# Editing a Helical Minibinder for an Insect UTP6 Homolog: Residues 12 to 60

## The starting design and how it sits

The target is the U3 small nucleolar RNA-associated protein 6 homolog (isoform X1) from the planthopper Nilaparvata lugens; the chain shown may be only one domain of it. Proteins of this family take part in ribosome assembly. The binder is a 66-residue minibinder.

Target sequence: MRMHLVWDEVGEATAILDEANLALQGDAALPLWQHMLLYWLANDPTKHKVKVNEFLKKASNMENQPAICNHFRVIWLGWIVLKKGISAARDFYLKMAKRSPPCLQLHHKMIEYEKMQEDCNEACLRIYYVLACIHFGTDNKEIWLDYFRFEKEYGKPGQMGDLYNDACSYLNKSLVEQFKEEYNQLNK

Starting design: RRRRRDDDDDDDETAAERRRRIRRKLLRVARKGAEVFKSIRSGPGGRRQAARLRRRIDEYEDDDDD

All structures here are modelled, and whether an edit strengthens, weakens or leaves binding unchanged is likewise a computed judgement, not a measurement.

The binder lays its second and third helices on a mostly helical surface of the target. On helix 2, binder Lys25 forms salt bridges with target Asp162 and Asp166, while Ile22, Leu26, Leu27, Val29 and Ala30 cover apolar ground that includes target Ile127, Val130 and Ile134. Phe37, near the end of that helix, rests against target Asn121 and Cys124. On helix 3, binder Arg56 pairs with target Asp91, Asp63 pairs with target Lys98, and Tyr60 lies among target Lys98, Leu131 and His135.

Each mutant below is compared with the parent sequence, the best design so far. A mutant replaces the parent only when it is predicted to be better.

## Trial 1: Ala30 to Val

The edit is Ala30 to Val, in the middle of helix 2, and the modelled interface deteriorates badly. Binder Ala30 touches target Ile127; Val30 reaches Val130 and Leu131 as well. Yet neighbouring Val29 loses target Val130, and Ile57 loses Ile127. Perhaps the larger side chain crowds a close-fitting spot, so that its own gains cost its neighbours theirs. The parent stays.

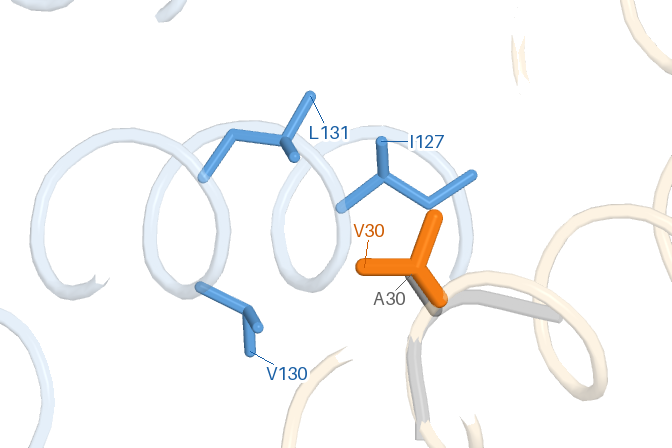
Ala30 to Val, with the old side chain in gray, the new one in orange and target Ile127, Val130 and Leu131 in blue. Here and below, any dashes link polar atoms that lie close in one sampled model; the text follows the consensus of the predictions, so the two can differ.

## Trial 2: Leu53 to Arg

Leu53 to Arg, on helix 3, is predicted to destabilize the complex strongly. The parent's Leu53 only grazes target Arg90, Leu94 and Cys124. Arg53 gains a salt bridge with target Asp91 and a hydrogen bond to the backbone of Ser87, but binder Arg41 loses its salt bridge with Asp119 and Gln49 lets go of Ser87's backbone. A likely factor is the new positive charge near target Arg90, itself positive. The edit is dropped.

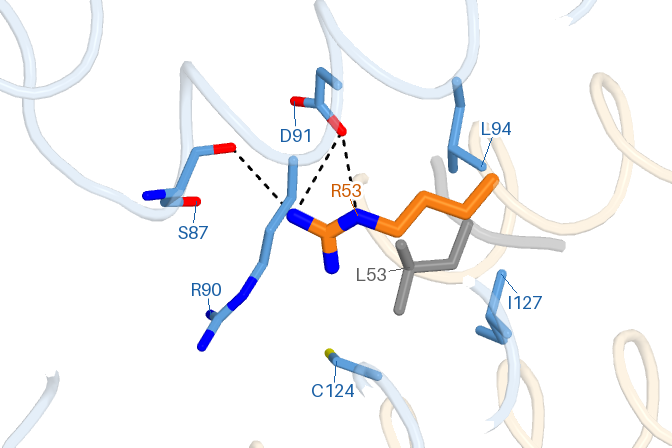
Leu53 to Arg, shown with target Ser87, Arg90, Asp91, Leu94, Cys124 and Ile127.

## Trial 3: Ala34 to Val and Tyr60 to Leu

This mutant combines Ala34 to Val on helix 2 with Tyr60 to Leu on helix 3, and its modelled interface is much worse. Position 34 hardly meets the target before or after. At position 60, the tyrosine's hydrogen bonds to target His135 and to the backbone of Ala97 and Lys98 vanish, as does its contact with the His135 side chain; Leu60 keeps Lys98 and Leu131. Losing both ring and hydroxyl may explain much of the drop, though the pair is not separated here. The parent is unchanged.

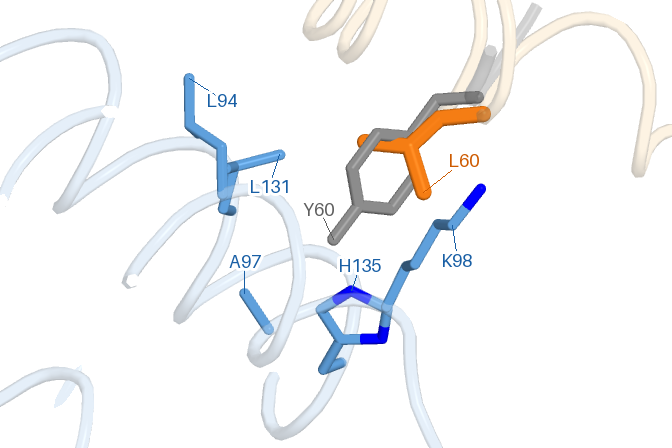
Tyr60 to Leu, shown with target Leu94, Ala97, Lys98, Leu131 and His135.

## Trial 4: Val29 to Met

With Val29 to Met on helix 2, the modelled interface deteriorates, though less drastically than in the trials above. Binder Val29 sits against target Arg126 and Val130. Met29 leaves both and touches Leu163 instead, and Gln49 loses its hydrogen bond to the backbone of Ser87. Methionine is apolar too, so the difference may lie in its longer, more flexible shape. The parent carries on.

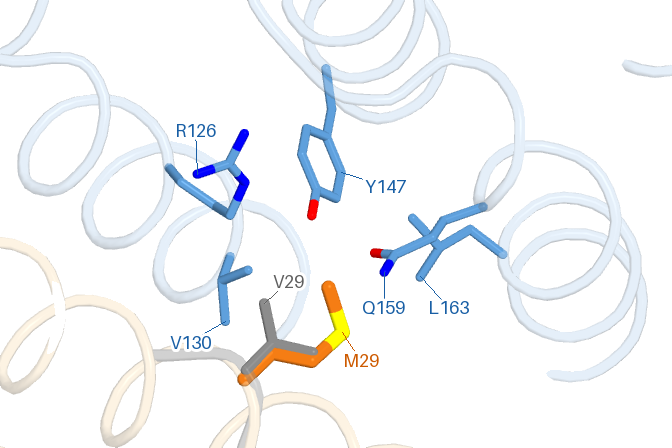
Val29 to Met, shown with target Arg126, Val130, Tyr147, Gln159 and Leu163.

## Trial 5: Tyr60 to Phe

Tyr60 to Phe, which removes just the hydroxyl, is predicted to destabilize the complex. Phe60 still lies against target Lys98, Leu131 and His135, and adds Ala97. What disappears is every hydrogen bond from this side chain: to His135 and to the backbone of Ala97 and Lys98. The loss of polarity is the natural suspect, since the apolar contacts survive. The tyrosine is kept.

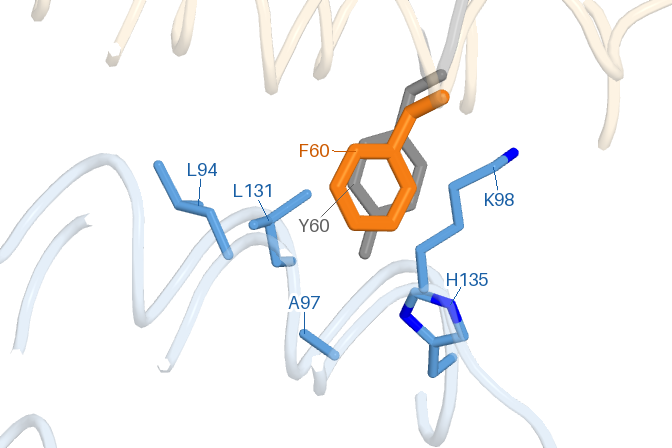
Tyr60 to Phe, shown with target Leu94, Ala97, Lys98, Leu131 and His135.

## Trial 6: Phe37 to Val and Glu59 to Gln

Phe37 to Val on helix 2 and Glu59 to Gln on helix 3 arrive together, and the modelled interface deteriorates. Val37 merely brushes target Asn121 and Cys124, where Phe37 rests firmly. Residue 59 keeps its backbone hydrogen bond to target Lys98, and Gln59's side chain also touches that lysine. The smaller residue at 37 is a plausible cause, but the two edits are not tested apart. Neither is carried forward.

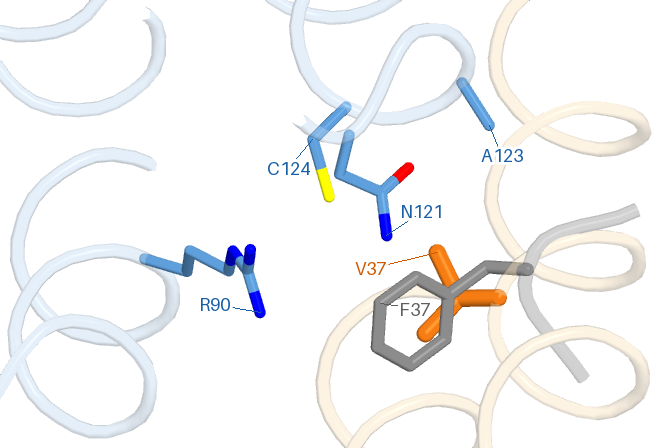
Phe37 to Val, shown with target Arg90, Asn121, Ala123 and Cys124.

## Trial 7: Ile22 to Met and Arg56 to Pro

Joining Ile22 to Met on helix 2 with Arg56 to Pro on helix 3 is predicted to destabilize the complex severely. Met22 keeps target Asp166 and Tyr170 but loses Ser169. Pro56 retains only Leu94, giving up the salt bridge with target Asp91. Binder Gln49 gains a hydrogen bond to Asp91, which replaces an ionic contact with a neutral one. The missing charge may weigh heavily, though the edits' shares remain unknown. The parent stands.

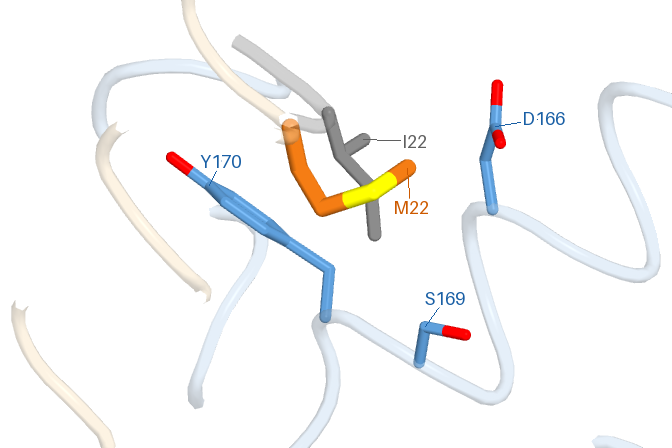
Ile22 to Met, shown with target Asp166, Ser169 and Tyr170.

## Trial 8: Leu26 to Val and Arg56 to Tyr

Leu26 to Val and Arg56 to Tyr together leave the modelled interface far worse. The model finds no reliable placement for this mutant, so there are no new contacts to compare. In the parent, Leu26 covers target Val130 and Ile134, while Arg56 pairs with Asp91. Tyrosine cannot supply that positive charge, which may contribute. Both edits are set aside.

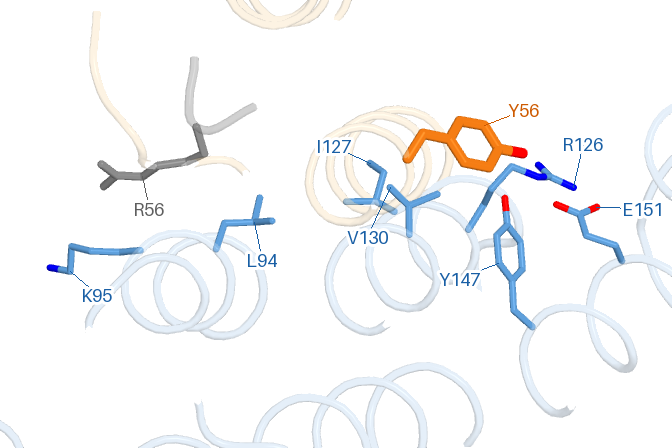
Arg56 to Tyr, laid onto the parent's pose, with target Leu94, Lys95, Arg126, Ile127, Val130, Tyr147 and Glu151.

## Trial 9: Tyr60 to Arg

Tyr60 to Arg is predicted to destabilize the complex greatly. Again the mutant has no dependable modelled pose, so its contacts cannot be read. The parent's Tyr60 neighbours target Lys98; arginine would bring a second positive charge to that spot and remove the aromatic ring, a likely poor exchange. Tyr60 remains.

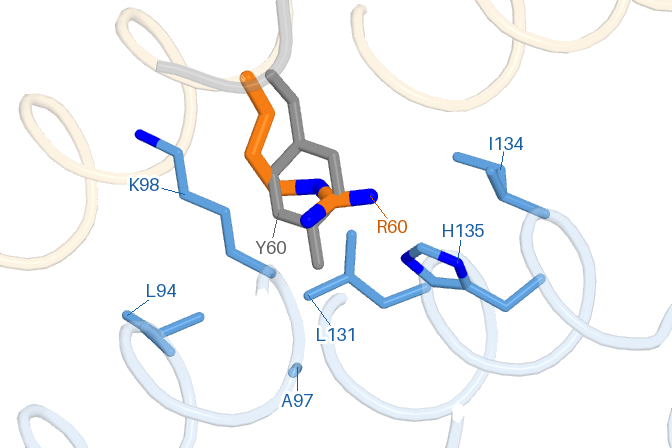
Tyr60 to Arg, shown with target Leu94, Ala97, Lys98, Leu131, Ile134 and His135.

## Trial 10: Arg18 to Ala and Gly33 to Ser

With Arg18 to Ala and Gly33 to Ser, both on helix 2, the modelled interface improves. Arg18 gives up its contact with target Ser169, including a hydrogen bond to the backbone, and Ala18 scarcely reaches it. Gly33 has little contact, whereas Ser33 hydrogen-bonds to the backbone of target Ala123 and touches Arg126 and Ile127. Ala30 loses Ile127, and Gln49 its bond to Ser87's backbone. The small polar serine offers a plausible reason for the gain, but nothing isolates it from the change at 18. This mutant becomes the parent sequence, carrying both edits.

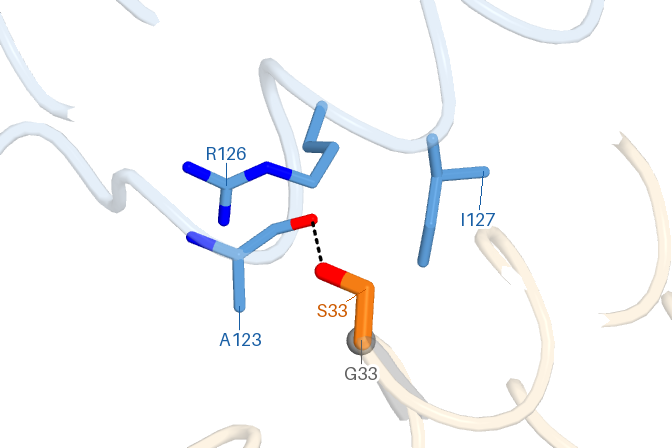
Gly33 to Ser, shown with target Ala123, Arg126 and Ile127.

## Trial 11: Phe37 to Tyr

Made on the new parent, Phe37 to Tyr is predicted to stabilize the complex further. Tyr37 keeps the contacts with target Asn121 and Cys124 and adds a hydrogen bond to Arg90; binder Leu53 now also meets Ile127. The added hydroxyl probably helps, because the aromatic contacts are retained. The parent now carries Ala18, Ser33 and Tyr37.

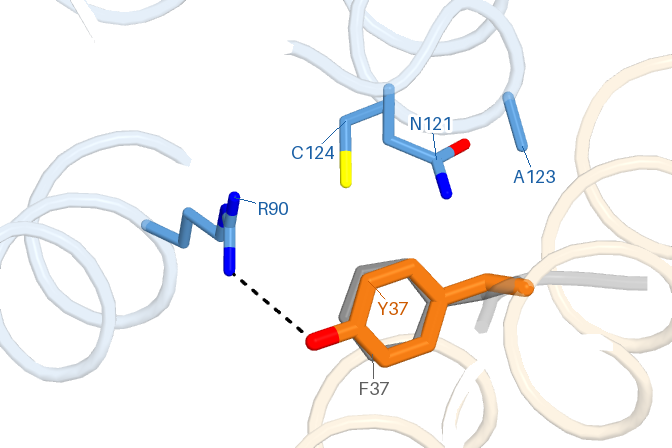
Phe37 to Tyr, shown with target Arg90, Asn121, Ala123 and Cys124.

## Trial 12: Arg23 to Ala

For Arg23 to Ala, on helix 2, the modelled interface deteriorates. Both side chains touch target Ile134, so the local contacts explain little. Elsewhere, Gln49 loses its hydrogen bond to target Arg90 and Leu53 its contact with Ile127, while Tyr60 gains a bond to the backbone of Ala97. Arg23 is retained.

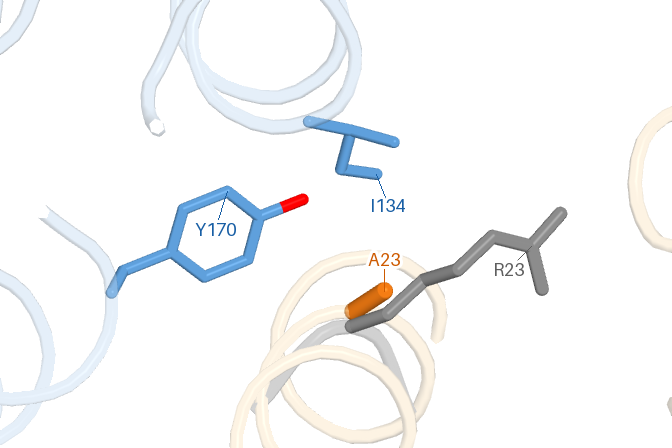
Arg23 to Ala, shown with target Ile134 and Tyr170.

## Trial 13: Asp12 to Asn and Arg56 to Phe

Asp12 to Asn, in a loop, and Arg56 to Phe, on helix 3, together are predicted to destabilize the complex strongly. Position 12 has no lasting target contact in either version. Phe56 reaches target Leu94, Lys98 and Leu131 but cannot pair with Asp91. Binder Arg52 takes over that salt bridge, yet Gln49 loses contacts with Ser87 and Arg90, and Ile57 loses Ile127. Apolar contact may not repay the lost charge at 56. The parent holds.

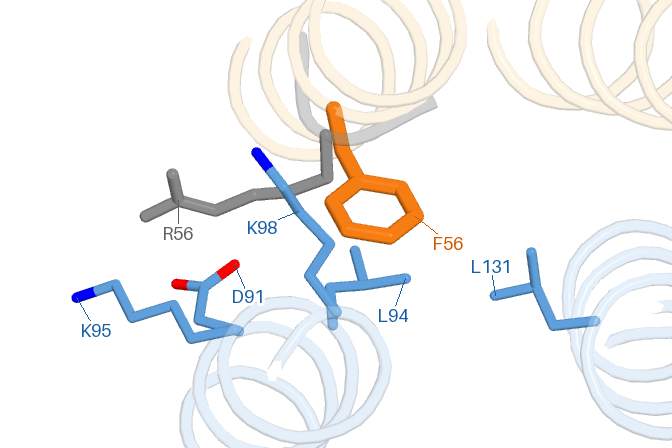
Arg56 to Phe, shown with target Asp91, Leu94, Lys95, Lys98 and Leu131.

## Trial 14: Lys25 to Arg and Arg56 to Phe

Lys25 to Arg on helix 2, paired with Arg56 to Phe, gives a far worse modelled interface. Arg25 preserves the salt bridges with target Asp162 and Asp166. Phe56 again meets Leu94, Lys98 and Leu131, and Arg52 again pairs with Asp91, but Glu59 loses its backbone hydrogen bond to Lys98. Since the charge at 25 survives, the loss of charge at 56 is the likelier problem, not a proven one. Neither edit is kept.

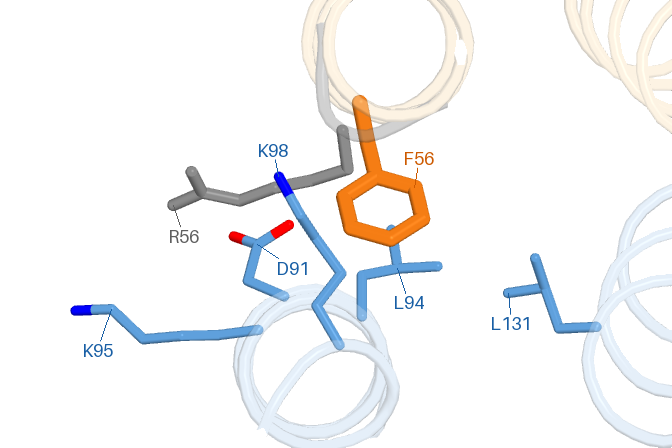
Arg56 to Phe in the mutant that also carries Lys25 to Arg, shown with target Asp91, Leu94, Lys95, Lys98 and Leu131.

## Trial 15: Lys25 to Leu

Lys25 to Leu, alone, is predicted to destabilize the complex severely. Both salt bridges, with target Asp162 and Asp166, vanish, and Leu25 makes no lasting contact. Ile22 also loses Ser169, and Ser33 loses Arg126. An apolar side chain cannot answer two acidic residues, which probably accounts for much of the damage. The lysine stays.

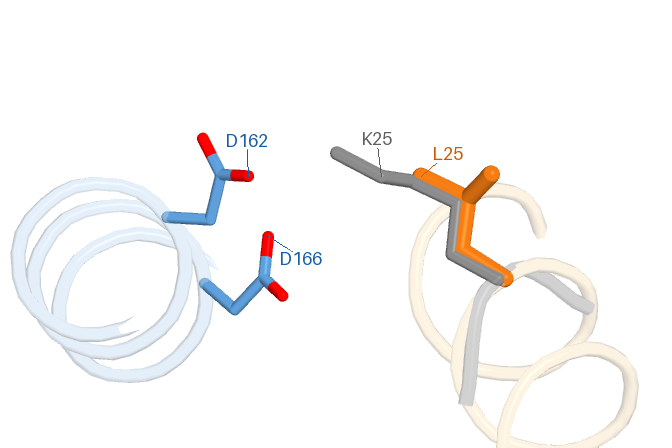
Lys25 to Leu, shown with target Asp162 and Asp166.

## The final design: Arg18 to Ala, Gly33 to Ser, Phe37 to Tyr

The best design overall is the mutant from trial 11, whose modelled interface is predicted to be far better than that of the starting design.

Final design: RRRRRDDDDDDDETAAEARRRIRRKLLRVARKSAEVYKSIRSGPGGRRQAARLRRRIDEYEDDDDD

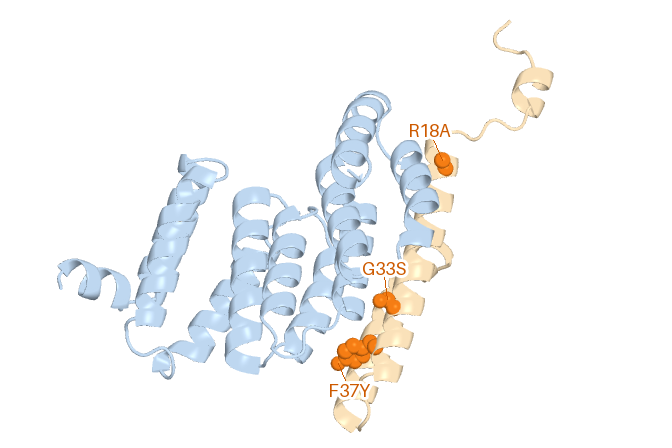
The whole final complex, with the target in pale blue, the binder in pale orange and the side chains that differ from the start as orange spheres.

## What this target wants from a binder

The predictions favor a positive charge at binder position 25, facing target Asp162 and Asp166: leucine there is costly, while arginine keeps the salt bridges but is tested only beside another edit. They also favor arginine at 56, near target Asp91. Proline, tyrosine and phenylalanine all fare badly there, though always in company.

Two positions call for an aromatic ring with a hydroxyl. At 60, tyrosine is preferred over phenylalanine and arginine, and over leucine in a double mutant. At 37, tyrosine surpasses phenylalanine by adding a bond to target Arg90.

Along the apolar middle of helix 2, the predictions favor a compact fit: alanine at 30 and valine at 29. Leucine suits 53 better than arginine does. Serine at 33 looks useful for reaching target Ala123's backbone, but its benefit is not separated from that of alanine at 18. Arginine at 23 is worth keeping, for reasons the contacts leave unclear.

What to avoid, then, is removing charge opposite the target's acidic residues, adding positive charge near its Arg90 or Lys98, and enlarging side chains where the helices already fit closely. A new contact is not enough in itself; it has to be weighed against those its neighbours lose.